The target is the bacterial flavoprotein WrbA.

Target sequence: MRILVVVASNTGRTLRIAEELAEGAASEGAEVVLASADEATNDDLLEADAIVLGSGVHMGGVESPMRAFMERASPLWLEGRLRGRLGAAFVTAGLGGRGGAELALVSLLANLAEHGCLLVPMHNRLHGFREGGSHWGPVAWTNPRAGVAGPTPDHLEAARSHGRWIAQCCERWLRGVDAGGANQESDRSR

Starting minibinder sequence: SIVIKMSEKNQAELAIAKAPDEHKPEFKKELKDFLKEIKGEKDQDKKNQRIAKFAEDFRARIAQ

All the structures and binding outcomes here are computed predictions, not measurements.

Q: The first round makes the substitution D21E in the binder's second helix, where D21 only grazes target A149. Is D21E expected to increase affinity for the target?

A: No; essentially no change is expected. E21 keeps the negative charge and reaches a little farther, but finds no lasting partner on the target. The starting design remains the parent, the design on which the next substitution is made.

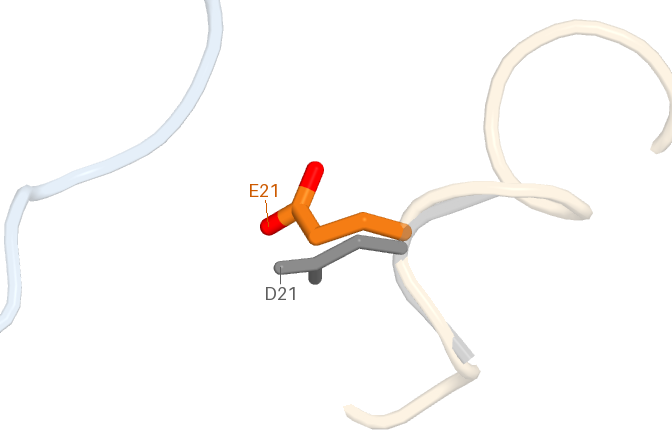
D21E, with the old binder overlaid on the new pose, the old side chain gray and the new one orange; target residues, blue in close-ups, are too distant to appear here. These views use one predicted model apiece and draw its polar contacts as dashes; the text follows the consensus of the predictions, so the two can differ.

Q: L14, in the binder's first helix, rests against target L15, R16 and E19. What is the predicted consequence of L14R for binding?

A: Decline, and a large one. The variant cannot be placed on the target with confidence. Arginine might seem a good partner for target E19, but it also brings a positive charge near target R16 and probably gives up leucine's snug hydrophobic fit. The parent keeps L14.

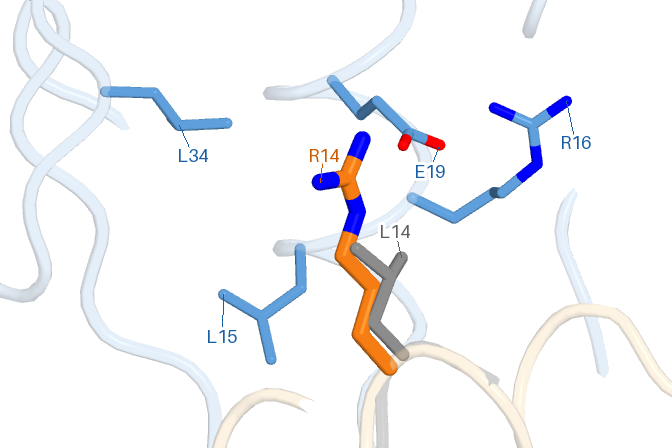
L14R, overlaid on the parent's pose, with target L15, R16, E19 and L34.

Q: M6, in the binder's N-terminal loop, lies against target L15 and L34. Which way does predicted affinity move with M6S?

A: Sharply downward. No reliable binding arrangement emerges, so there are no new contacts to interpret. Serine is short and polar, and likely cannot cover the two target leucines as the long, nonpolar methionine does. M6 stays.

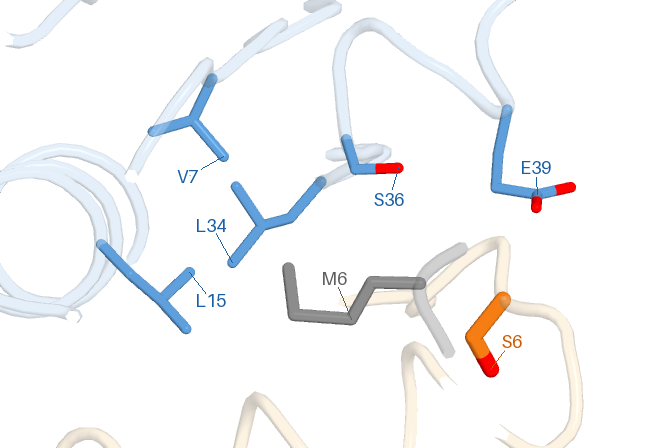
M6S, with target V7, L15, L34, S36 and E39.

Q: Binder S1 forms a backbone-to-backbone hydrogen bond with target V32. How would you characterise the predicted effect of S1M?

A: Neutral: modelled binding is about the same. M1 makes the same bond to target V32. Main-chain atoms supply that interaction, which probably explains why a very different side chain matters so little. The parent is unchanged.

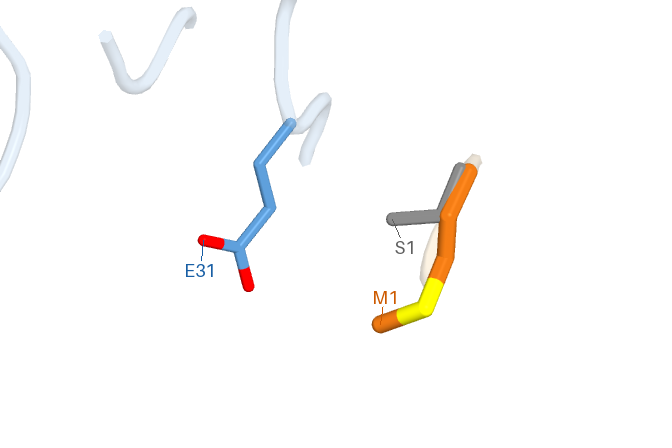
S1M, with target E31.

Q: N10, in the binder's first helix, sits against target L15. Which tag fits the prediction for N10L: better, worse or tie?

A: Better. L10 touches the same target residue, L15, but a leucine now meets a leucine where a polar amide stood before. The likely gain is a better chemical match, since burying hydrocarbon is favourable while burying an unpaired amide is costly. N10L is carried forward into the new parent.

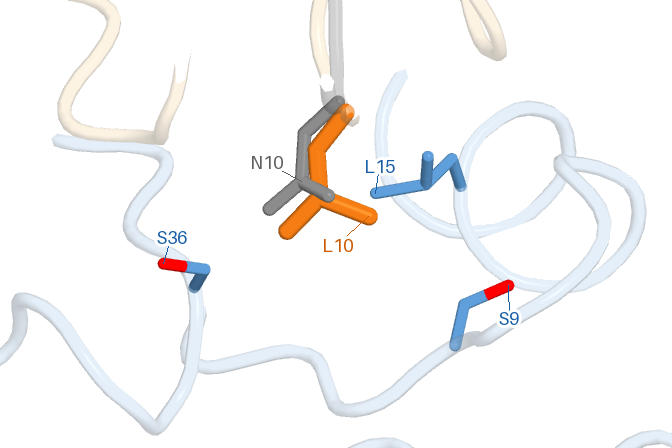
N10L, with target S9, L15 and S36.

Q: Farther along that helix, binder A17 contacts target G12 and R16. Is A17W expected to raise affinity?

A: No; a decrease is expected. W17 hydrogen-bonds to the backbone of target T11 and spreads over target T11, G12, R13, R16, A149, G150 and P151. Those added contacts do not explain the loss. One possibility is that alanine lets the helix sit close to the target, and fitting in a bulky ring strains that arrangement. A17 is retained.

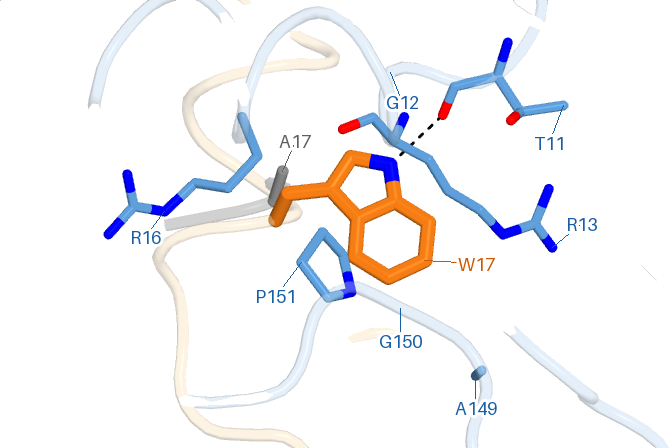
A17W, with target T11, G12, R13, R16, A149, G150 and P151.

Q: In the binder's N-terminal loop, I4 leans on target L34. What verdict describes the predicted binding consequence of I4M?

A: None. M4 also lies against target L34, suggesting that this contact accepts either a branched or an unbranched hydrophobic side chain of about this size. The parent keeps I4.

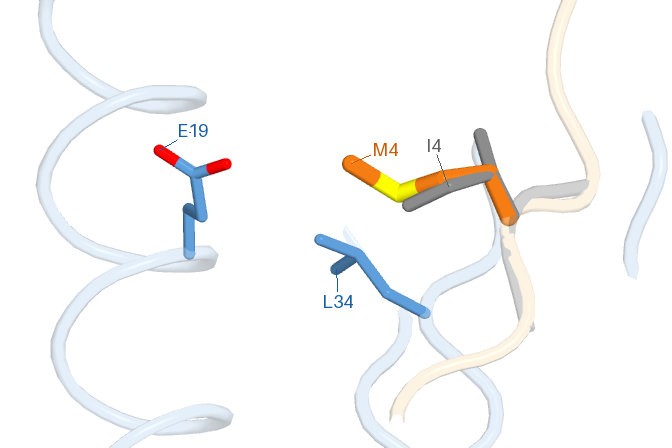
I4M, with target E19 and L34.

Q: The backbone of binder V3 hydrogen-bonds to the backbones of V32 and L34, in a strand of the target. In which direction does V3N move predicted affinity?

A: Upward. N3 keeps the backbone bond to target V32 but not the one to L34, and the binder settles into a different position. Binder I4 takes over from I2 against target E23 and A22, while binder S1 trades its bond with target V32 for a backbone hydrogen bond to target E23. The benefit may come from this reseating of the loop, as no specific contact of the asparagine side chain accounts for it. V3N joins N10L in the parent.

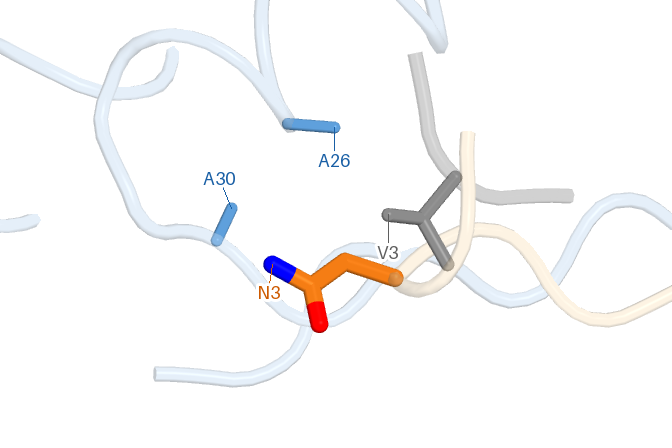
V3N, with the old binder overlaid on the new pose, beside target A26 and A30.

Q: K18, in the binder's first helix, lies alongside target R16 and forms a salt bridge with target E19. How would you describe the modelled effect of K18A?

A: Unfavourable: binding is predicted to suffer. A18 has no persistent contact with the target. Alanine lacks both lysine's reach and its charge, so the missing salt bridge is a likely cause. K18 stays.

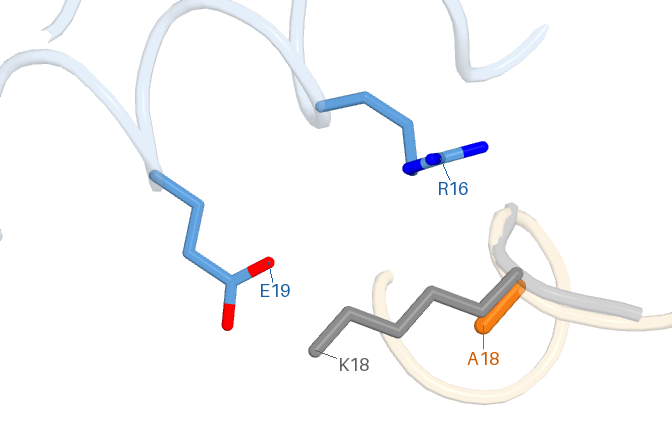
K18A, with target R16 and E19.

Q: The next round makes K18W, replacing the same binder lysine that touches target R16 and pairs with target E19. Is the prediction better, worse or a tie?

A: Worse, by a wide margin. W18 still contacts target R16 and even hydrogen-bonds to target E19, but it cannot form a salt bridge. Both uncharged replacements lose ground, which suggests that the charge matters. Tryptophan's bulk may add a penalty that alanine avoids. The substitution is dropped.

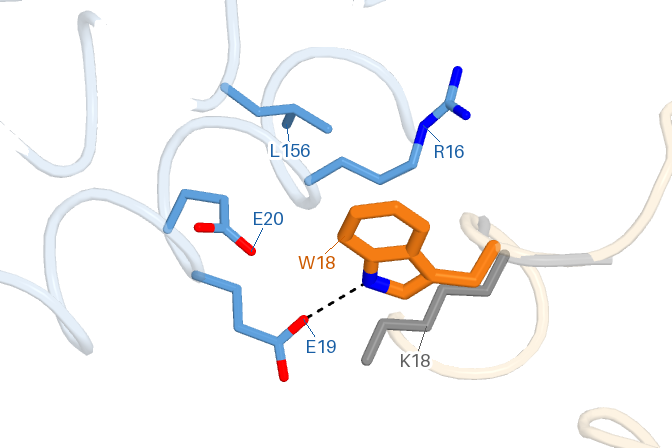
K18W, with target R16, E19, E20 and L156.

Q: In the current parent, binder L10 nestles against target L15, L34 and A35. Should we expect L10I to increase affinity?

A: No; affinity is predicted to fall. I10 holds on to target L15 but loses L34 and A35. Isoleucine has the same atoms as leucine but branches closer to the backbone, and that shape apparently cannot span the gap from the target's helix to its strand. The parent keeps L10.

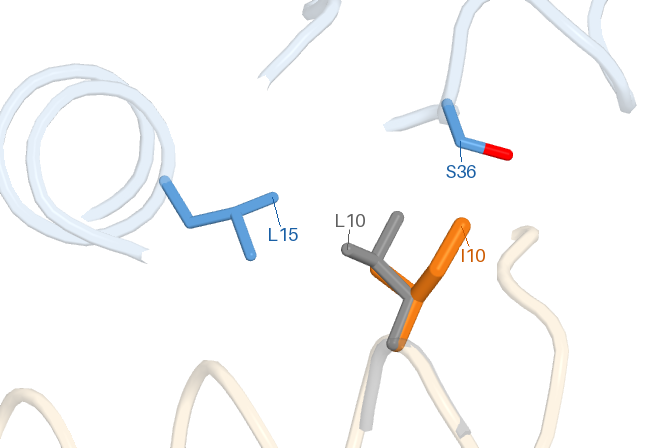
L10I, with the old binder overlaid on the new pose, beside target L15 and S36.

Q: L10F puts an aromatic ring in place of that same binder leucine, next to target L15, L34 and A35. What is the predicted result for binding?

A: Decline, and a steep one. The modelled complex is too uncertain for its contacts to be trusted. Phenylalanine is hydrophobic too, but its rigid ring may be too large for the space that leucine fills. L10 stays again.

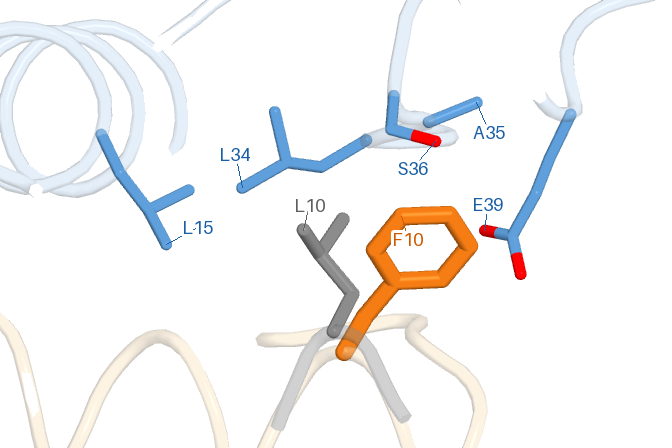
L10F, overlaid on the parent's pose, with target L15, L34, A35, S36 and E39.

Q: E13, in the binder's first helix, just brushes target L15. Where does predicted affinity go with E13V?

A: Downward. V13 makes fuller contact with target L15, but the binder moves. Its S1 returns from target E23 to target V32, and its I2 displaces I4 at target A22 and E23. This reverses much of the rearrangement that came with V3N, which may cost more than the new hydrophobic contact earns. The parent retains E13.

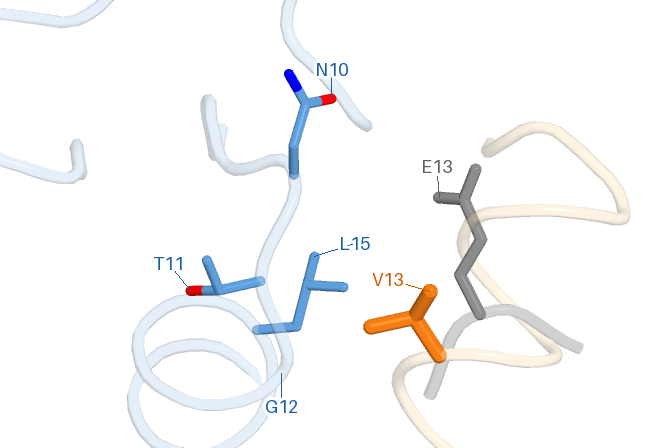
E13V, with target N10, T11, G12 and L15.

Q: Binder A19 sits in the loop after the first helix and has no regular contact with the target. How would you characterise the computed effect of A19V?

A: Favourable: binding is predicted to improve. V19 makes no consistent target contact either, and binder K18 stops resting on target R16, so the contacts do not explain the gain. Valine might restrict the loop in a useful way, but that is a guess. A19V is carried forward with V3N and N10L.

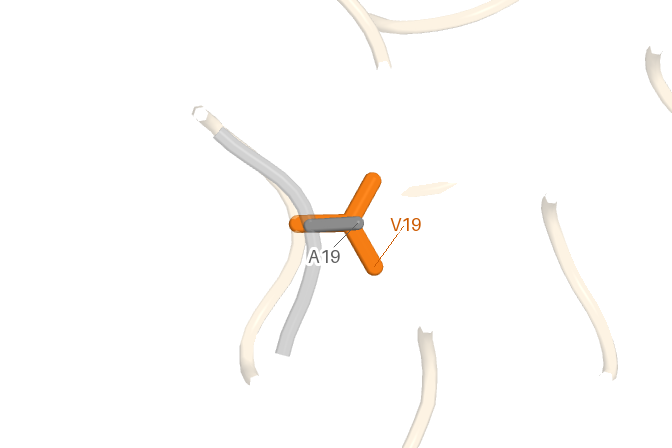
A19V, with no target residue near enough to be drawn.

Q: E13D shortens the binder glutamate that skims target L15. Would you tag its predicted binding better, worse or tie?

A: Tie. D13 keeps the negative charge and the same glancing contact with target L15. Taken with the valine result, this suggests that an acidic side chain of either length suits this edge of the interface. The parent is unchanged.

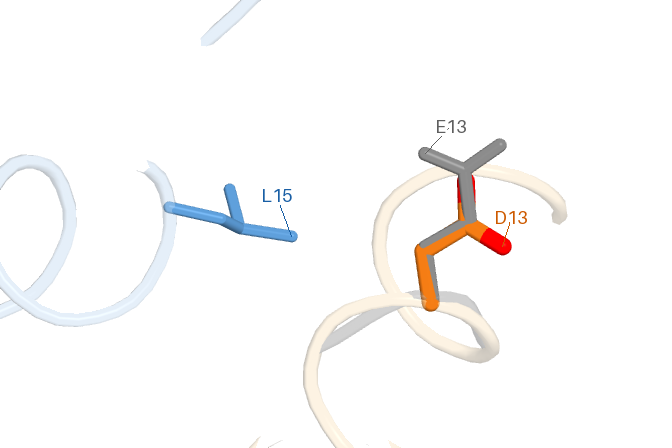
E13D, with target L15.

Q: R61, in the binder's third helix, has no stable partner on the target. Is R61K expected to strengthen binding?

A: No; predicted binding stays about level. K61 does not engage the target either, and exchanging one positive side chain for another outside the interface presumably disturbs little. R61 stays.

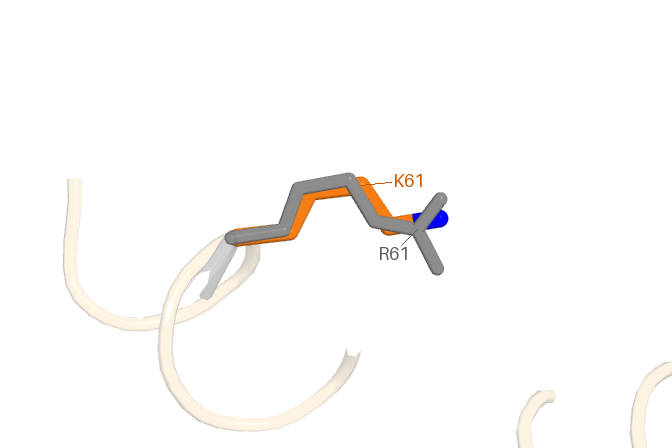
R61K, with no target residue within drawing range.

Q: L10S places a serine where binder L10 meets target L15, L34 and A35. What verdict sums up the predicted consequence for binding?

A: Decline. S10 gains a hydrogen bond to target E39 but gives up leucine's packing. A polar bond that must compete with water probably cannot repay the loss of that hydrophobic contact. The parent keeps L10.

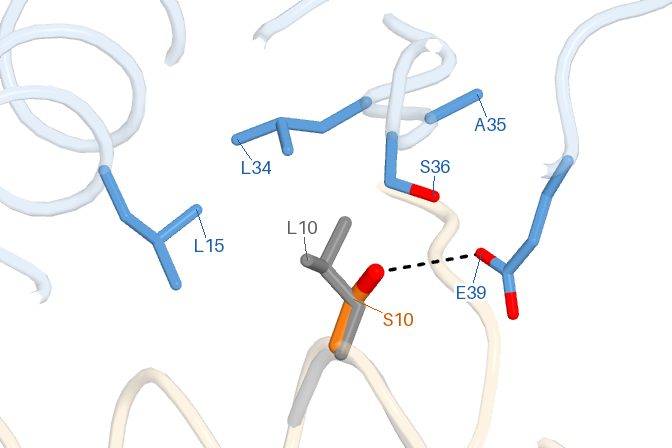
L10S, with target L15, L34, A35, S36 and E39.

The best design overall carries V3N, N10L and A19V. It is predicted to bind far better than the starting design, and its interface is modelled with confidence.

Final sequence: SINIKMSEKLQAELAIAKVPDEHKPEFKKELKDFLKEIKGEKDQDKKNQRIAKFAEDFRARIAQ

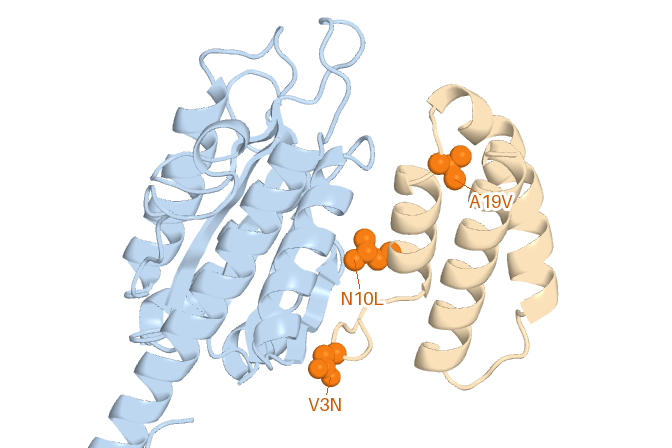
The final complex, with the target pale blue, the binder pale orange and the side chains that differ from the start shown as orange spheres.

Against WrbA, the predictions favour a binder that covers the hydrophobic surface around target L15, L34 and A35 with side chains of a fitting shape. Leucine does best among the residues tried at binder position 10, ahead of polar asparagine and serine, differently branched isoleucine and bulky phenylalanine. Binder M6 on target L34, and binder L14 on target L15, R16 and E19, also appear central: serine at 6 and arginine at 14 each carry a large predicted cost.

Beside that patch, the predictions prefer a small alanine at binder position 17, against target G12 and R16, and a lysine at 18 to pair with target E19. Tryptophan is best avoided at both, despite the contacts it makes, and so is alanine at 18. Binder position 13 does better with an acidic residue than with valine, while valine beats alanine at 19 for reasons the contacts leave open.

The binder's N-terminal loop supplies the rest. In the favoured arrangement, binder N3 and K5 bond through their backbones to the target strand carrying V32 and L34, and the hydrophobic binder I4 lies against target A22, E23 and A26. Binder S1 and S7 add hydrogen bonds to target E23 and E39, respectively. The predictions favour preserving this arrangement, and show little to gain from conservative swaps at binder positions 21 and 61, which hardly meet the target.